The target was a 4-fold beta flower domain-containing protein from Chloroflexota, possibly just one domain of it: MRGVYDRKGEQFAYLQGDKLFTIEGEPTGYLRGEYIVDLQDNRVWRLVGDGLHSLDGSETIGYIGPETQLDYDY

The starting binder was an antibody Fv: VH: QVQLQESGPGLVKPSETLSLTCAVSGYSDLDKYNKGWIRQPPGKGLEWIGSIFYNGNTLYNPSLKSRVTISVDTSKNQFSLKLSSVTAADTAVYYCAGSENDIFEFDNWGQGTLVTVSS VL: QSVLTQPPSVSAAPGQKVTISCSGSSSITPLDRVSWYQQLPGTAPKLLIYDNNKRPSGIPDRFSGSKSGTSATLGITGLQTGDEADYYCGTADNYFNAVFGGGTKLEIK

Predicted starting complex, target first:
């Protein structure tokens, strides 16, 4: 499992496999190749390595953190 | 007002581990402070070593990642750097720094400490 | 390794103005949220500019920042002998690592 963080280093989501979840555990999207997509497969962000960017490349959104142990089931 | 101060040995032998601590005072906002280590070899530019964030998550410079550990001790309001297997190329002034608004906009710096790697 | 390119040095006379450039390589697209640091001789760096063009409290408005494309610029007007220092740009690369430019030495003649 990998946390997803904004530019302040605050976690706002996580990836479990190719599935993206809110902090509350609600499905909200997928990792598809070099893109994050929403539940309707619309592209939302572009991924370069672990860096997240707006689709047009004008903004850096945040980053995907390292693989960690699974979070506690809360 | 946040203040940062580096401490640790100024001389380290080759192949050993460089170990530094940064003491943080004025820490009412410490949990929102992103904490970083930056070094500067004598006469050269700044090099980011790594950072540790609000939830203890870390980012490391890829060129140093295999040798670097950054950790925090919240009970002492301190964070630390360990750099293993040092060589003469690791001789530098080491700075700790903090970032309030963006992960890499370092708005507060310690005074720096020179660490020399020599036999 | 630095992927931000700065000129090694610039010089100007007191009272004049100078610009210092900072150019990103292909691993820095976009060039976003650029910061600038002043390092006076023998001291720690100090943040001059953040978020491309914003000044922290206490930084006079004769220091300015801008960006265009893959390039950023620090402008300094009304140069004083106390401005003689090394200046560094900083940002995140595409892989979300902090990177600094190689530094520019400003000489006041």
């Amino acid at each position: 499992m990998r946390g997803v963080y904004d530019r302040k280093g605050e976690q706002f989501a996580y990836l479990q496999g190719d599935k993206l979840f809110t902090i509350e555990g609600e499905p909200t999207g997928y990792l598809r190749g070099e893109y994050i997509v929403d539940l309707q497969d619309n592209r939302v962000w572009r991924l370069v390595g672990d860096g997240l960017h707006s689709l047009d490349g004008s903004e850096t959104i945040g980053y995907i953190g390292p693989e960690t142990q699974l979070d506690y089931d809360y | 007002q946040v203040q940062l101060q580096e401490s640790g040995p100024g001389l380290v032998k080759p192949s050993e581990t460089l170990s530094l601590t940064c003491a943080v005072s004025g820490y009412s906002d410490l949990d929102k402070y992103n904490k970083g280590w930056i070094r500067q070899p004598p006469g050269k530019g700044l090099e980011w070593i790594g950072s540790i964030f609000y939830n203890g998550n870390t980012l490391y410079n890829p060129s140093l990642k295999s040798r670097v550990t950054i950790s925090v001790d919240t009970s002492k309001n301190q964070f630390s750097l360990k750099l293993s297997s040092v060589t003469a190329a690791d001789t530098a002034v080491y700075y700790c720094a903090g970032s309030e608004n963006d992960i890499f906009e370092f708005d507060n710096w310690g005074q720096g400490t020179l660490v020399t790697v020599s036999s | 390794q630095s992927v931000l390119t700065q000129p090694p040095s610039v010089s100007a006379a007191p009272g004049q103005k100078v610009t210092i450039s900072c150019s990103g390589s292909s691993s820095i697209t976009p060039l976003d949220r650029v910061s600038w640091y002043q390092q006076l001789p023998g001291t720690a760096p100090k943040l001059l500019i953040y978020d491309n063009n914003k000044r922290p409290s206490g930084i006079p408005d004769r220091f300015s920042g801008s960006k265009s494309g893959t390039s950023a610029t620090l402008g300094i007007t009304g140069l004083q002998t106390g401005d003689e220092a090394d200046y560094y740009c900083g940002t995140a690369d595409n892989y979300f690592n902090a990177v600094f430019g190689g530094g520019t030495k400003l000489e006041i003649k």

The site combined target strands bearing Tyr5, Val48, His53 and Tyr63 with loops around Arg7 and Thr60. Binder residues are labelled VH or VL and numbered sequentially along each chain, rather than by an antibody scheme; unlabelled residues are the target's. All structures, and all verdicts on whether binding rose, fell or held, came from computation rather than experiment.

The first design, VH p.Leu59Ala in CDR-H2, was expected to hurt binding badly. Leucine had rested against Tyr63, and the alanine variant could not be placed reliably on the target. A lone methyl group probably fell short of the ring. The starting antibody remained the parent sequence.

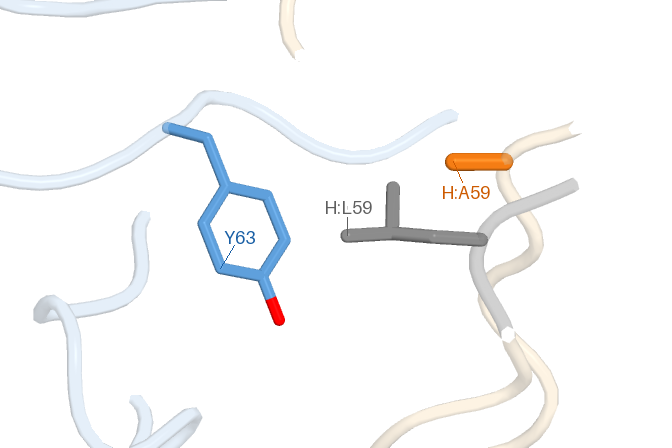
VH p.Leu59Ala beside Tyr63, with the old side chain in gray, the new one in orange and the target's residues in blue. Only one of the repeated predictions is pictured each time, with dashes for its possible hydrogen bonds; some don't hold up in repeat predictions, and the text doesn't count them.

In CDR-H3, VH p.Ile103Asn was expected to do great harm. Isoleucine had lain against Arg7 and Tyr63 while its main chain hydrogen-bonded to that of Arg7. No dependable complex emerged. Asparagine can offer the same backbone bond, so the likelier problem was a polar amide replacing hydrocarbon.

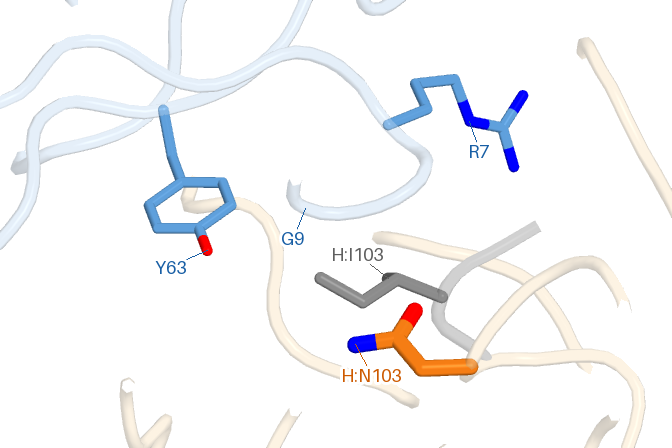
VH p.Ile103Asn with Arg7, Gly9 and Tyr63.

VL p.Asp32Asn, in CDR-L1, was also expected to hurt severely. Aspartate had hydrogen-bonded to the backbone of Thr60, whereas the variant's placement was uncertain. Asparagine is similar in shape and can still form hydrogen bonds, suggesting that the negative charge mattered.

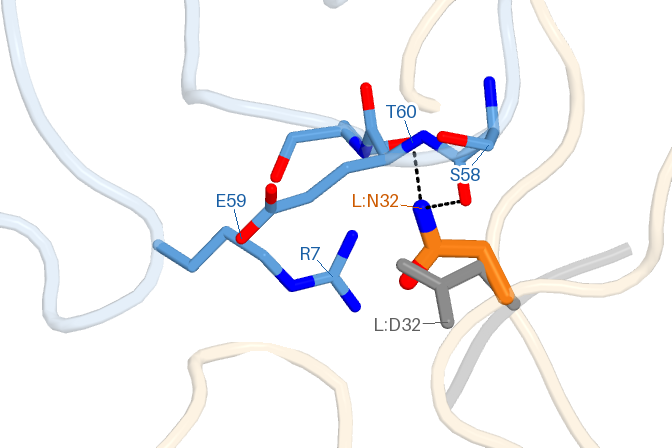
VL p.Asp32Asn with Arg7, Ser58, Glu59 and Thr60.

With VH p.Ile103Asp, a large loss of binding was expected. No trustworthy arrangement replaced isoleucine's contacts with Arg7 and Tyr63. An acid might seem a natural partner for arginine, but burying a carboxylate means stripping away its water, a cost this position apparently could not repay.

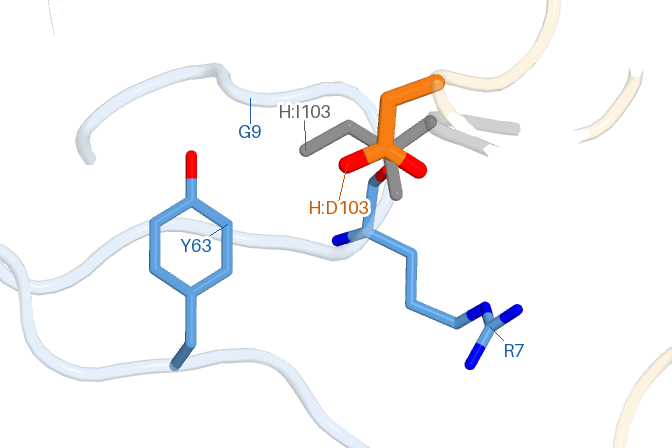
VH p.Ile103Asp with Arg7, Gly9 and Tyr63.

The CDR-L1 change VL p.Arg33Ser was expected to hurt. The binder's arginine had leaned on Arg7 despite their like charges. Serine hydrogen-bonded to Arg7 instead, and VL Asp51 gained a salt bridge to it, among other new contacts. However, CDR-L3 lost its backbone bond to His53 and some packing on Val48 and Thr60. Relieving repulsion apparently did not compensate for a shorter side chain and a loosened neighbouring loop.

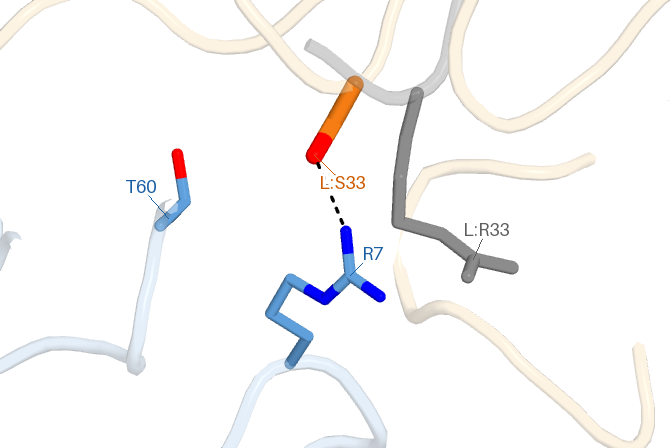
VL p.Arg33Ser with Arg7 and Thr60.

VH p.Ile103Pro was expected to hurt greatly, and no credible binding mode was found. Proline is nonpolar, but it lacks a backbone NH and constrains the loop. It may have disrupted both the main-chain pairing with Arg7 and the fit against Tyr63.

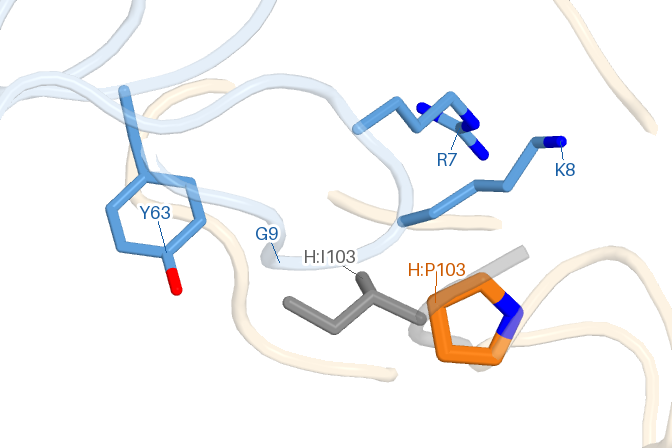
VH p.Ile103Pro with Arg7, Lys8, Gly9 and Tyr63.

Next door in CDR-H3, VH p.Asp102Asn was expected to weaken binding sharply. Aspartate had nestled against Arg7 and formed a salt bridge with it. The neutral amide gave no reliable complex despite its similar size, pointing to a need for the charge.

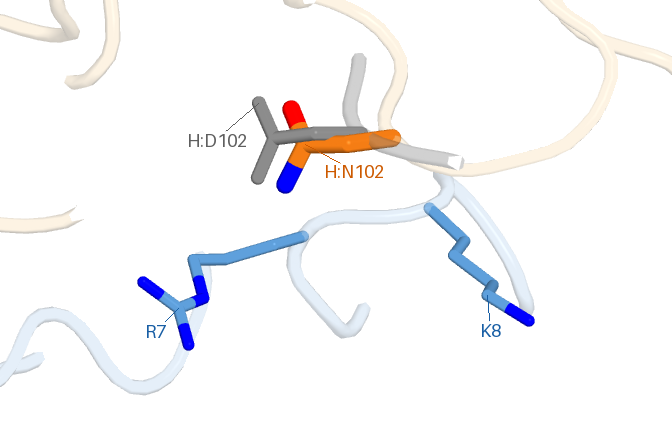
VH p.Asp102Asn with Arg7 and Lys8.

Severe harm was likewise expected from VH p.Asp102Pro. Proline could not reproduce the salt bridge to Arg7 and may also have bent the loop, although the variant's position was too uncertain to tell. The parent sequence was still the starting antibody.

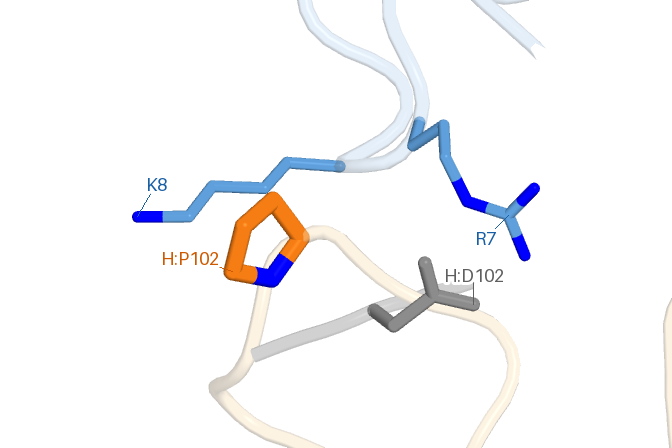
VH p.Asp102Pro, laid onto the parent sequence's pose, with Arg7 and Lys8.

In CDR-H2, VH p.Tyr54Leu was expected to help. Tyrosine had pressed against Glu10, while leucine only grazed Gly9, and nearby VH Asn57 switched its hydrogen bond from Tyr63 to Tyr5. These contacts did not clearly explain the gain, though removing the ring may have let the loop settle. This design became the parent sequence.

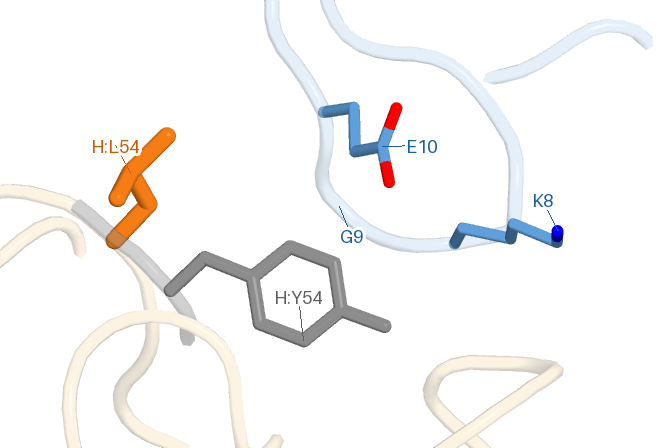
VH p.Tyr54Leu with Lys8, Gly9 and Glu10.

VL p.Asn94Tyr, in CDR-L3, was expected to help as well. Asparagine had contacted Val48 and made a backbone hydrogen bond to His53. Tyrosine preserved this, added packing against His53 and Gly57, and hydrogen-bonded to the Gly57 backbone. Glycine leaves its main chain accessible, which plausibly suited a broad ring with a polar tip. The change joined VH Leu54 in the parent sequence.

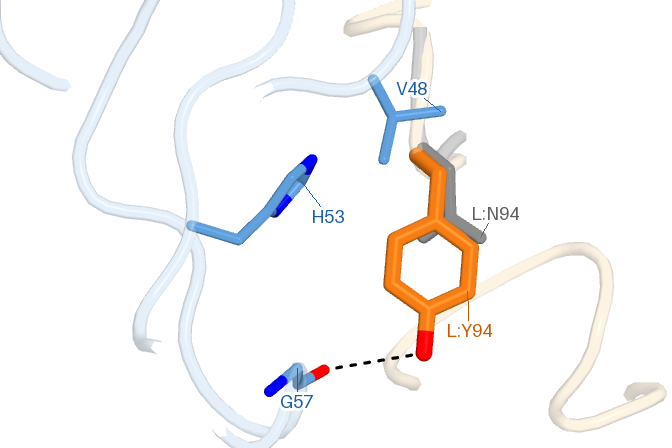
VL p.Asn94Tyr with Val48, His53 and Gly57.

On that background, VH p.Asp102Leu was expected to hurt badly. Leucine offered hydrocarbon surface but no counterpart to the salt bridge with Arg7, and no convincing complex resulted. Like asparagine and proline, it lacked the charge, the simplest explanation for all three losses.

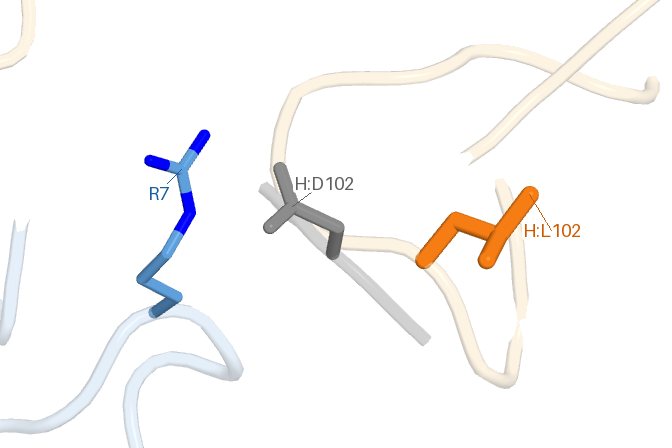
VH p.Asp102Leu, laid onto the parent sequence's pose, with Arg7.

The CDR-H1 change VH p.Asn34Ile was expected to leave binding about the same. A hydrogen bond to the Lys8 backbone gave way to packing against that residue, while VH Ile103 lost contact with Gly9. The gains and losses seemed to cancel, and the parent sequence kept asparagine.

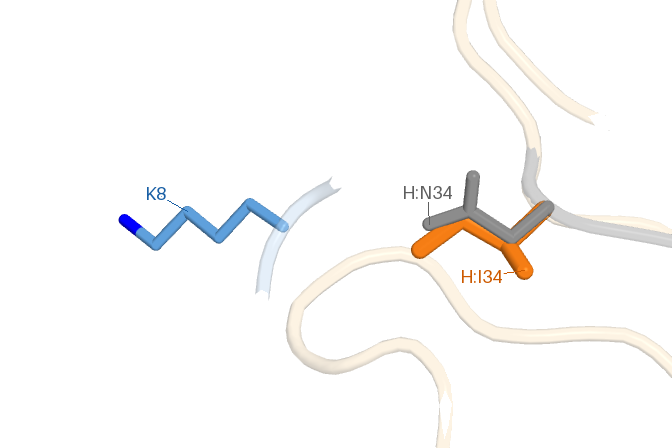
VH p.Asn34Ile with Lys8.

VH p.Phe53Leu, in CDR-H2, was expected to help. Phenylalanine and leucine both sat against Tyr63, so the differences lay around them. VH Asn55 gained a hydrogen bond to Tyr63, VH Ile103 regained contact with that ring, and VH Asn57 reached Pro66 while giving up its bond to Tyr5. The smaller side chain probably let its neighbours close in. This change was carried into the parent sequence.

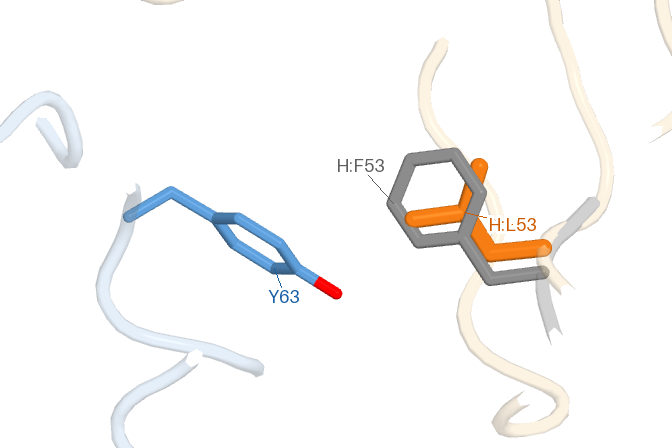
VH p.Phe53Leu with Tyr63.

Little difference was expected from VL p.Arg33Gln, which was not retained. Glutamine replaced the like-charge pairing with a hydrogen bond to Arg7 and, unlike serine, still lay against it. Although the two changes had different parent sequences, the comparison suggested that reach mattered more here than charge.

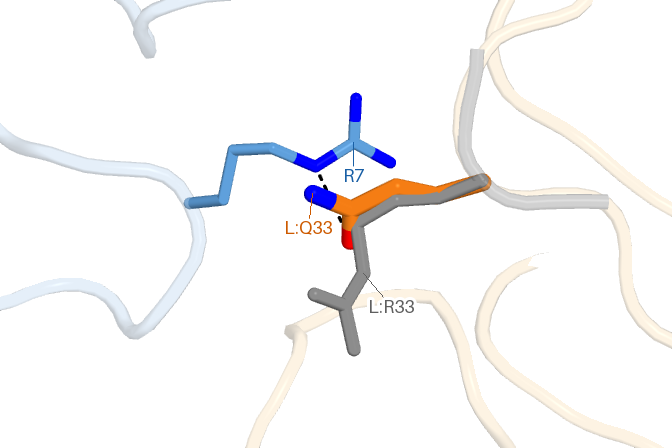
VL p.Arg33Gln with Arg7.

In CDR-L3, VL p.Phe96Trp was expected to hurt. Phenylalanine had covered Thr60, Gly62 and Tyr63 in the parent sequence; tryptophan picked up Arg7 but lost Gly62. VH Leu54 moved closer to Gly9, and VH Asn57 stopped packing on Tyr5. The larger ring perhaps could not lie as snugly against the strand, and phenylalanine stayed.

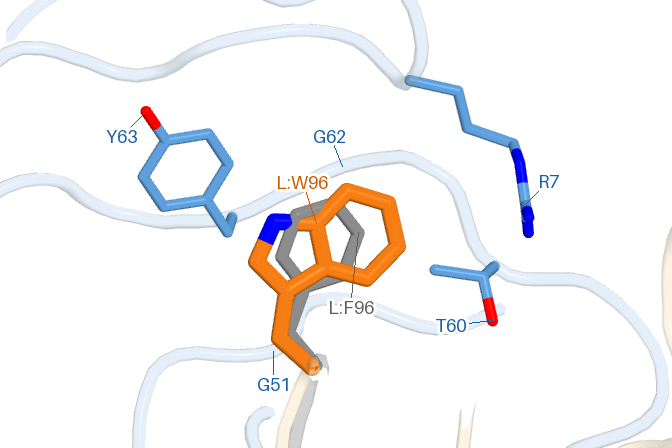
VL p.Phe96Trp with Arg7, Gly51, Thr60, Gly62 and Tyr63.

The best design overall combined VH p.Phe53Leu, VH p.Tyr54Leu and VL p.Asn94Tyr. It had a confidently modelled interface and was expected to bind far better than the starting antibody.

Its sequence was: VH: QVQLQESGPGLVKPSETLSLTCAVSGYSDLDKYNKGWIRQPPGKGLEWIGSILLNGNTLYNPSLKSRVTISVDTSKNQFSLKLSSVTAADTAVYYCAGSENDIFEFDNWGQGTLVTVSS VL: QSVLTQPPSVSAAPGQKVTISCSGSSSITPLDRVSWYQQLPGTAPKLLIYDNNKRPSGIPDRFSGSKSGTSATLGITGLQTGDEADYYCGTADYYFNAVFGGGTKLEIK

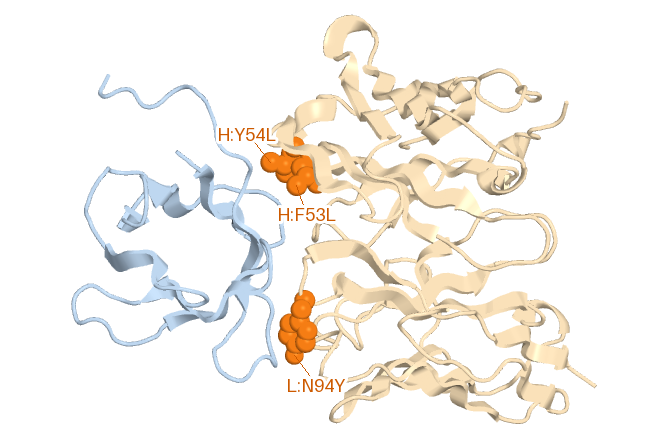
The whole final complex, with the target in pale blue, the binder in pale orange and the side chains that differ from the start as orange spheres.

For this target, the predictions favored a binder built around Arg7 and Tyr63. Arg7 called for acids at VH 102 and VL 32, both of which formed salt bridges to it in the final model, and for a long side chain, arginine or glutamine, at VL 33. Tyr63 was best surrounded by nonpolar groups of the right size: leucine at VH 53 and 59, isoleucine at VH 103 and phenylalanine at VL 96, with hydrogen bonds from VH Asn55 and Asn57. Tyrosine at VL 94 extended the interface across Val48, His53 and Gly57. Leucine was preferred to tyrosine at VH 54, while VH 34 accepted either asparagine or isoleucine.

The predictions argued against neutralizing either acid, putting a polar residue or proline at VH 103, cutting VH 59 or VL 33 down to a small side chain, and enlarging the ring at VL 96.